The target was a DUF695 domain-containing protein from Nocardioides.

Target sequence: MTAKTPYAPVLRTQADVEAAWRHLINPLGWPEPRLWFMFIGRDGVPFPQLGQIEEMPAEIDAEGSENVATMMGQLVGDMGFDRVAFLLCRPGGGSPGASDRRNAAELYAACRAAPVPVEVIHLATDKDFWPMPMDMVSTEVA

Starting nanobody (VHH) sequence: QVQLVESGGGLVQVGGSLRLSCVVSGSTPSGFIFGWYRQAPGKRREMVADIIFESYPTYAGSVKGRFTISRDNAKKTSYLQMNNVKPEDTGVYYCRLLTWGQYWGQGTQVTVSS

The two are predicted to dock like this:
Amino acid sequence: MTAKTPYAPVLRTQADVEAAWRHLINPLGWPEPRLWFMFIGRDGVPFPQLGQIEEMPAEIDAEGSENVATMMGQLVGDMGFDRVAFLLCRPGGGSPGASDRRNAAELYAACRAAPVPVEVIHLATDKDFWPMPMDMVSTEVA
Amino acid sequence: QVQLVESGGGLVQVGGSLRLSCVVSGSTPSGFIFGWYRQAPGKRREMVADIIFESYPTYAGSVKGRFTISRDNAKKTSYLQMNNVKPEDTGVYYCRLLTWGQYWGQGTQVTVSS
Repeated sequence: MTAKTPYAPVLRTQADVEAAWRHLINPLGWPEPRLWFMFIGRDGVPFPQLGQIEEMPAEIDAEGSENVATMMGQLVGDMGFDRVAFLLCRPGGGSPGASDRRNAAELYAACRAAPVPVEVIHLATDKDFWPMPMDMVSTEVA
Repeated sequence: QVQLVESGGGLVQVGGSLRLSCVVSGSTPSGFIFGWYRQAPGKRREMVADIIFESYPTYAGSVKGRFTISRDNAKKTSYLQMNNVKPEDTGVYYCRLLTWGQYWGQGTQVTVSS
């Protein structure tokens, strides 16, 4: 089951992170919302094991976001990662809607408060991947 | 739906060993963190050990080298092997599953006697 050529790109830009998600996460199609996370080392190389949370609520709240950010901060510190990248996944299609942007904003806010260095958050729908940079979503959280 | 059941607690002599188990029942998400926490009377609950993935444990400084956390994902079980126990290890040990929410077991008492 081990891949013959390990996937070990250097992730420097948002486009690199999006390409990594496209490579690692296929096929698309989500029975329910979920969150993937990927740790990135100081050398820009992602840790080879991904994490996943499958029991995501459709609408992220501050308490859940704080729980995730606390967990990410502990792991980044304890294992010596540089930062974390998130992929928010949900059923349906289309570009990021208001609910998608609000969910990303909650997660950004929690990571900022922890703090946890975080990459641009992406959305995976049933059809495609979309970046959700902080400036796109910052107006969704008061 | 998700339930955590700890077992293996009890009385143990100073310097002895004890193995705690935590079995998760119900629908369990992948990518979760198993953890063991403990609480002595009059003190705050503290982290003892966490494990993510199959191979990446972390430990509180007070237990490094004496305790070992492991997991068996096929059995949905986490283990805490406690060796060379000390009186300060006395307390209620809680299994925790961290996903979007937090799930806790009811705890199992460990008492270290001299």

All structures and binding outcomes here were predicted by computation, and none was measured.

## Variant 1: I33V

I33V, in CDR1, rendered the binder about as potent as the starting design in the prediction. Valine kept a branched hydrocarbon side chain, one carbon shorter. Neither design could be placed reliably on the target, so there were no contacts to compare. The starting design remained the incumbent, the best so far and the base for the next edit.

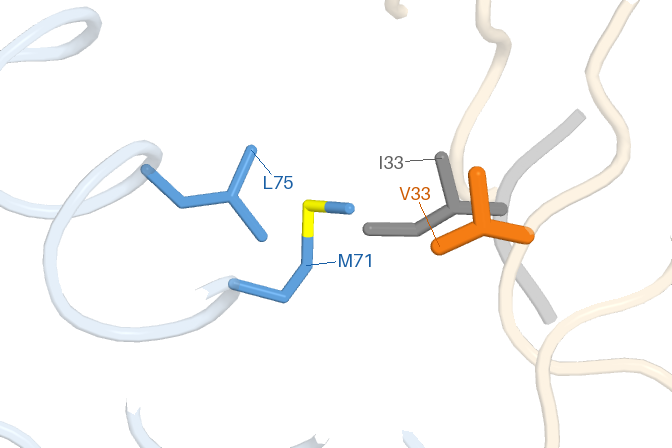
Binder edit I33V near target Met71 and Leu75, with the old side chain in gray, the new one in orange and target residues in blue. In every panel, a dashed line is a polar contact in that particular model; only those that persist from model to model count as bonds in the text.

## Variant 2: P29Q

P29Q left the binder's predicted hold on the target much as it was. Trading a rigid proline for a flexible, polar glutamine in CDR1 still gave no dependable binding geometry, and the edit was not kept.

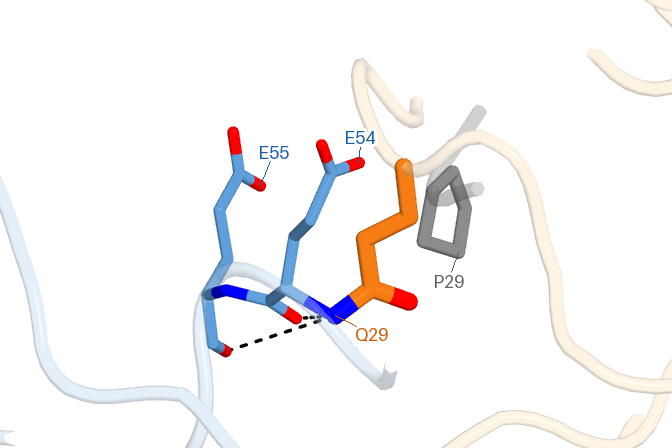
Binder edit P29Q with target Glu54 and Glu55.

## Variant 3: S30P and F53W

Per the model, binding after S30P and F53W moved downward from the incumbent's. Proline removed a hydroxyl and a backbone hydrogen-bond donor from CDR1, while tryptophan enlarged an aromatic side chain in CDR2. No reliable contacts explained the loss, and both edits were dropped.

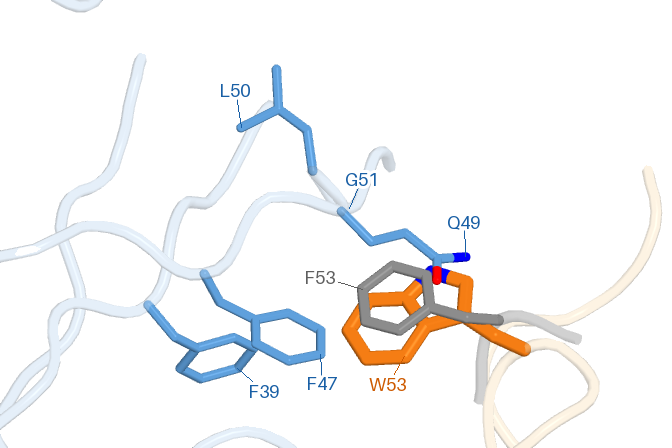
Binder edit F53W with target Phe39, Phe47, Gln49, Leu50 and Gly51.

## Variant 4: F53L and Y103N

With F53L and Y103N, predicted binding went down. Each edit removed an aromatic ring, one from CDR2 and one from CDR3. The binder's placement stayed uncertain and neither edit could be singled out, so the incumbent stood.

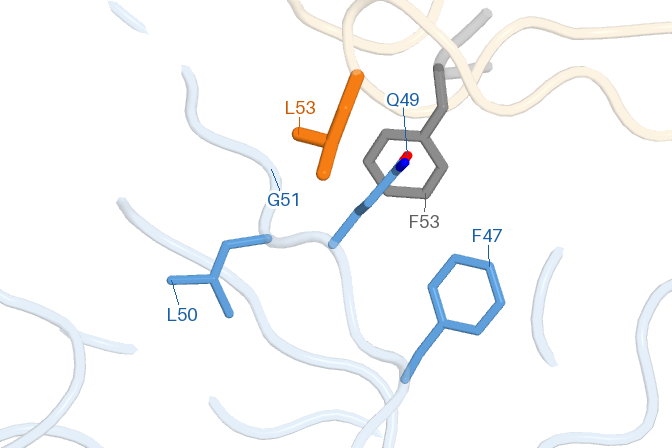
Binder edit F53L with target Phe47, Gln49, Leu50 and Gly51.

## Variant 5: I52N

I52N was predicted to make the binder less potent than the incumbent. It put a polar amide in place of a hydrophobic CDR2 side chain. Losing nonpolar surface may have mattered, though no trustworthy complex was available to show it. Ile52 stayed.

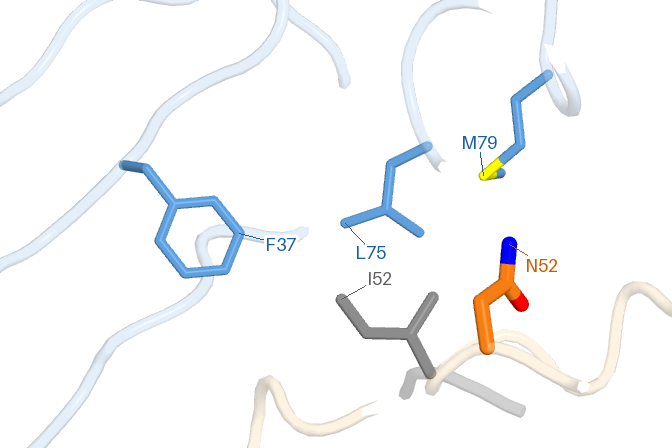
Binder edit I52N with target Phe37, Leu75 and Met79.

## Variant 6: I33M and I52T

I33M with I52T loosened the computed hold on the target. Binder position 52 again became more polar, but the flexible methionine in CDR1 could equally have been responsible. The interface remained unresolved, and the pair was discarded.

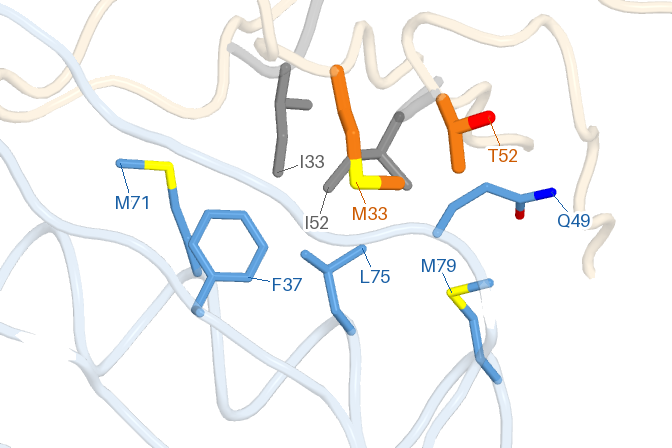
Binder edits I33M and I52T with target Phe37, Gln49, Met71, Leu75 and Met79.

## Variant 7: T99Y

Modelled binding moved downward after T99Y. A large aromatic ring replaced a small CDR3 side chain and may have been hard to accommodate, although neither design docked consistently enough to tell. Thr99 stayed.

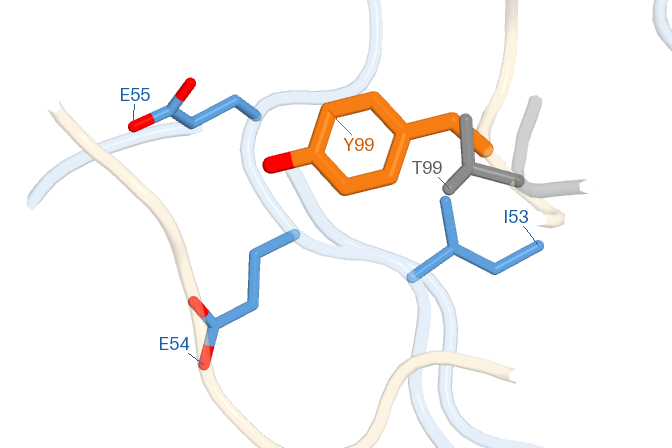
Binder edit T99Y with target Ile53, Glu54 and Glu55.

## Variant 8: G31S

With G31S, predicted binding went up, and the binder took a defined position on the target for the first time. Ser31, in CDR1, lay against the target strand at Gly51 and Gln52. It made a backbone-to-backbone hydrogen bond with Gln52, and its hydroxyl bonded to that residue's backbone too.

Serine is less flexible than glycine, so it plausibly steadied the loop while fastening it to the strand. This variant became the incumbent.

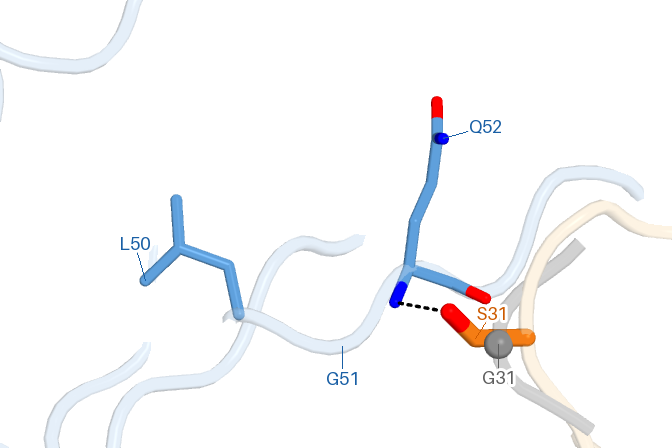
Binder edit G31S with target Leu50, Gly51 and Gln52.

## Variant 9: L98I

L98I rendered the binder less potent in the prediction. Leu98, in CDR3, had rested on Asn67 and Met71 of the target helix, whereas isoleucine left the complex ill defined. The two side chains are isomers, which suggested that branching next to the backbone spoiled the fit. Leu98 was retained.

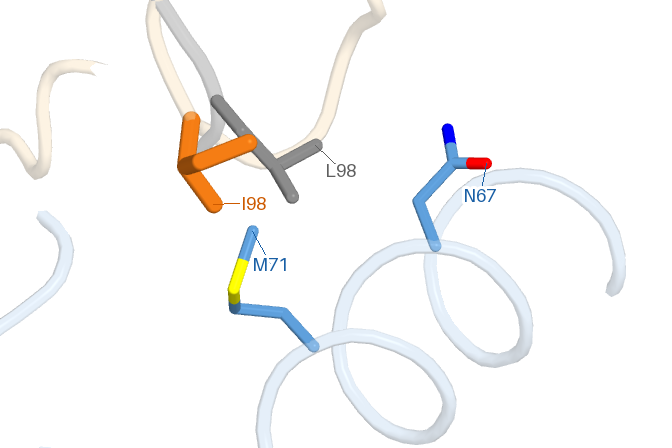
Binder edit L98I with target Asn67 and Met71.

## Variant 10: S31D

S31D left the predicted hold looser than the incumbent's. Binder Ser31 had hydrogen-bonded to the backbone of target Gln52, but with aspartate no reliable arrangement emerged. A charged carboxylate cannot donate a hydrogen bond as a hydroxyl can, and it probably sat poorly so close to the strand. Ser31 stayed.

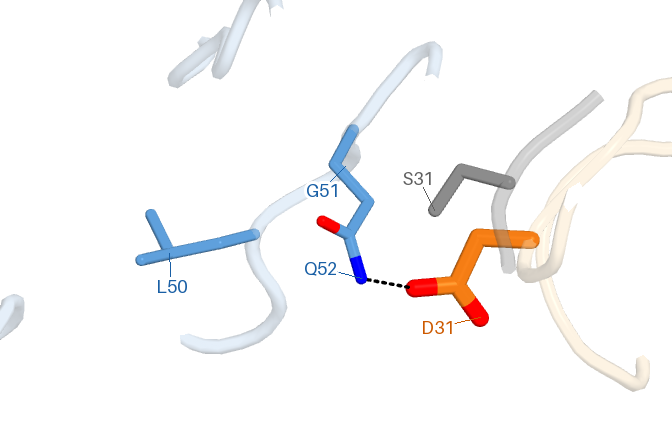
Binder edit S31D with target Leu50, Gly51 and Gln52.

## Variant 11: P29W and T58H

Per the model, binding declined after P29W and T58H. In the incumbent, Pro29 of CDR1 had grazed target Glu54, and Thr58 of CDR2 had leaned on target Asp78. With both enlarged, the binder no longer settled in a clear position. Either ring might have crowded the interface, and neither was carried forward.

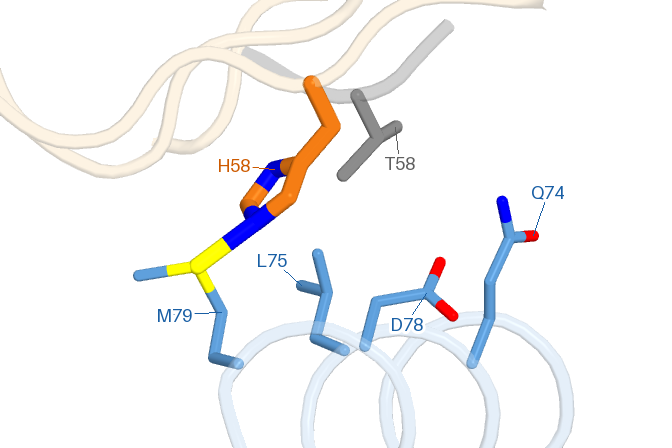
Binder edit T58H with target Gln74, Leu75, Asp78 and Met79.

## Variant 12: I52Y

With I52Y, computed binding went up sharply. Binder Ile52 had packed only against target Leu75. Tyrosine kept that contact, extended along the helix to Asp78 and Met79, and hydrogen-bonded to Asp78. Binder Ile33 lost its own packing against target Leu75.

Tyrosine seemed to suit this mixed patch, offering a ring to the hydrophobic residues and a hydroxyl to the acid. The asparagine and threonine tried earlier had lacked that reach and nonpolar surface. I52Y joined G31S in the incumbent.

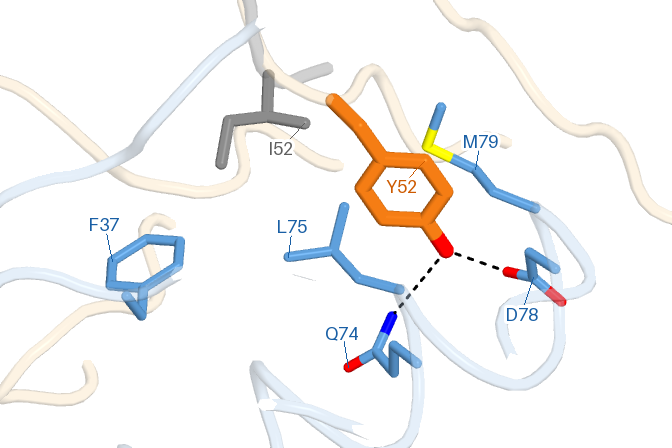
Binder edit I52Y with target Phe37, Gln74, Leu75, Asp78 and Met79.

## Variant 13: S55T and T99S

S55T with T99S was predicted to make the binder more potent. Position 55, in CDR2, had no lasting contact with the target before or after. Ser99, like the threonine it replaced, only brushed target Ile53, Asn67, Val68 and Met71.

These contacts did not explain the gain. Removing a methyl group at position 99 might have eased a tight fit, but neither edit was tested alone. Both entered the incumbent.

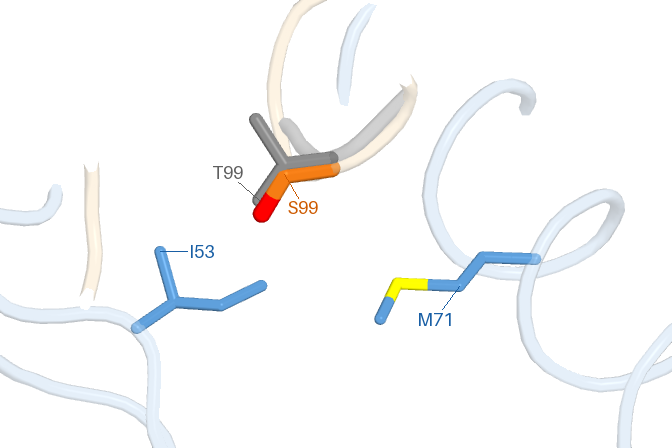
Binder edit T99S with target Ile53 and Met71.

## Variant 14: S99Q

S99Q left the modelled hold far looser. Glutamine pressed on target Ile53 and Met71, which serine had only skimmed, and binder Ser31 gained packing against target Gln52. However, binder Pro29 lost its packing against target Ile53, and binder Ser30 lost its backbone and side-chain hydrogen bonds to target Glu54.

The longer side chain appeared to gain its contacts by displacing part of CDR1. Ser99 was retained.

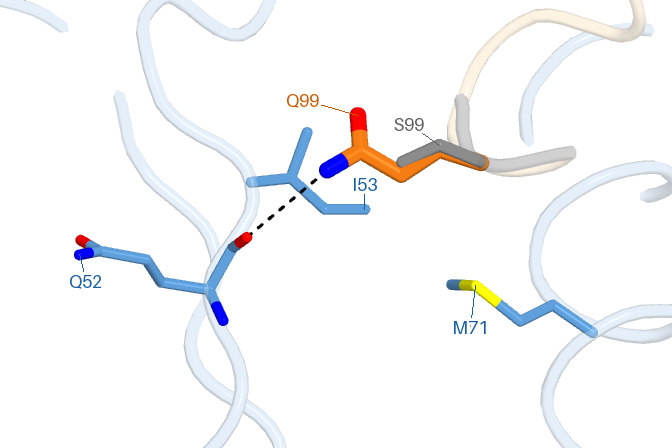
Binder edit S99Q with target Gln52, Ile53 and Met71.

## Variant 15: W100Y

Predicted binding moved upward after W100Y, in CDR3. Like tryptophan, tyrosine lay against target Met56, Pro57, Ile60 and Gly64, with its backbone hydrogen-bonded to target Asn67. It gave up packing against target Ser65 and Val68 but added hydrogen bonds to the backbone and side chain of target Asp61. Elsewhere, binder Phe53 gained contact with target Leu75 and Met79.

A hydroxyl anchored to the target loop may have more than repaid the smaller ring. The edit was kept.

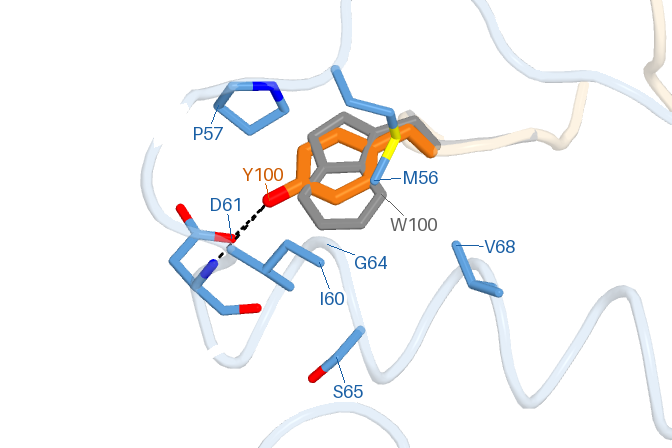
Binder edit W100Y with target Met56, Pro57, Ile60, Asp61, Gly64, Ser65 and Val68.

## Variant 16: S99A and Y100D

With S99A and Y100D, predicted binding fell steeply, and the binder could no longer be placed with any certainty. Aspartate removed the ring that had covered target Met56, Pro57 and Ile60, and its charge may have repelled target Asp61. Alanine also removed the hydroxyl of binder Ser99, so the loss could not be assigned to one edit. Both were dropped.

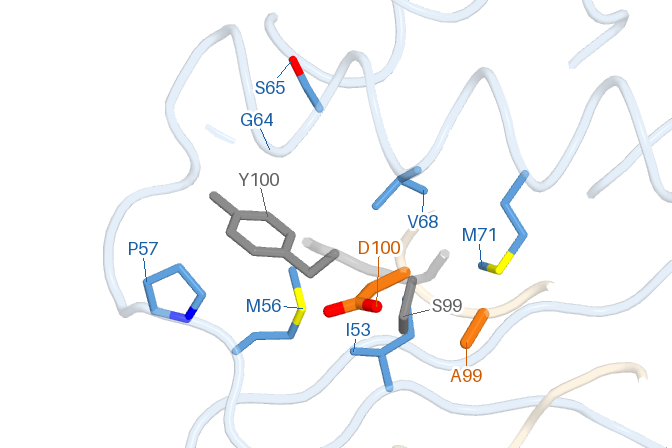
Binder edits Y100D and S99A with target Ile53, Met56, Pro57, Gly64, Ser65, Val68 and Met71.

## Variant 17: S99I

S99I rendered the binder far less potent in the model. Serine had sat lightly beside target Ile53, Asn67, Val68 and Met71, while isoleucine yielded no dependable complex. Together with the tyrosine and glutamine results, this suggested too little room for a large side chain, even a hydrophobic one among mostly hydrophobic neighbours. Ser99 stayed.

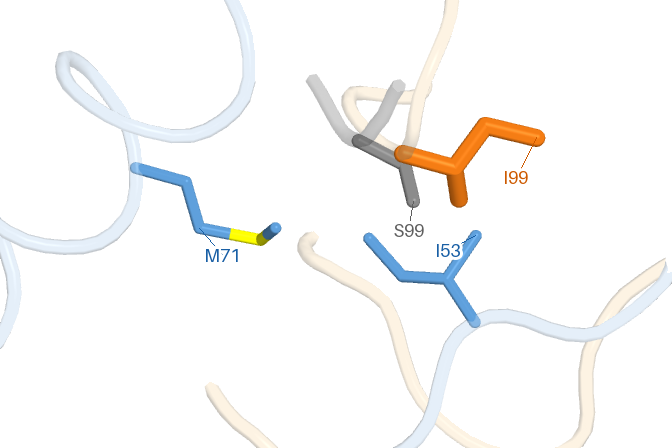
Binder edit S99I with target Ile53 and Met71.

## Variant 18: P29N and Y100L

P29N with Y100L left the predicted hold much looser than the incumbent's. In CDR1, Asn29 rested on target Glu54 where proline had met Ile53, and Ser30 lost its backbone hydrogen bond to Glu54. Binder Leu100 kept contact with target Met56, Pro57 and Gly64 and the backbone bond to Asn67, but lost Ile60 and the hydrogen bonds to Asp61. Either set of losses could have driven the drop, and the pair was rejected.

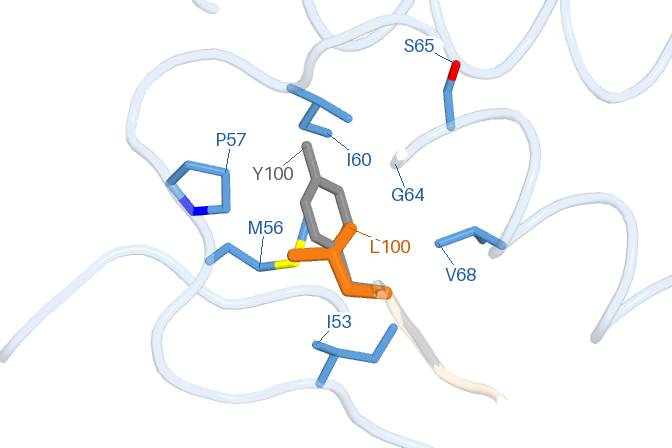
Binder edit Y100L with target Ile53, Met56, Pro57, Ile60, Gly64, Ser65 and Val68.

## The final design

The best design was variant 15, carrying G31S, I52Y, S55T, T99S and W100Y. It had a well-defined modelled interface and was predicted to bind far better than the start.

Final sequence: QVQLVESGGGLVQVGGSLRLSCVVSGSTPSSFIFGWYRQAPGKRREMVADIYFETYPTYAGSVKGRFTISRDNAKKTSYLQMNNVKPEDTGVYYCRLLSYGQYWGQGTQVTVSS

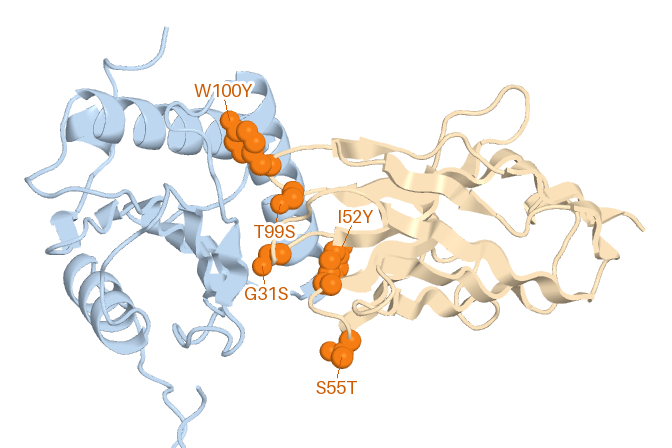
The whole final complex, with the target in pale blue, the binder in pale orange and side chains that differ from the start as orange spheres.

## What this target wants from a binder

The predictions favored tyrosines at binder positions 52 and 100, each pairing hydrophobic packing with hydrogen bonding to a target aspartate. Tyr52 met the target helix at Leu75, Asp78 and Met79, and Tyr100 met the target loop at Met56, Pro57, Ile60 and Asp61. They also favored serine at binder position 31, bonded to the backbone of target Gln52, and a small residue such as serine at position 99.

Around these, binder Pro29 and Ser30 engaged target Ile53 and Glu54, respectively. Binder Ile33 and Leu98 supplied hydrophobic packing around target Met71, and binder Phe53 covered a patch that included target Phe39, Phe47, Leu75 and Met79. Binder Tyr56 touched target Met79, and binder Asp50 and Arg96 hydrogen-bonded to target Gln74, though these three positions were never varied.

In the binder, the predictions disfavored bulk at position 99, aspartate at 31, isoleucine at 98 and a short polar side chain at 52. Variants that replaced Phe53 or removed the aromatic ring at 100 also fared worse, but each carried a second edit, so those warnings were less certain.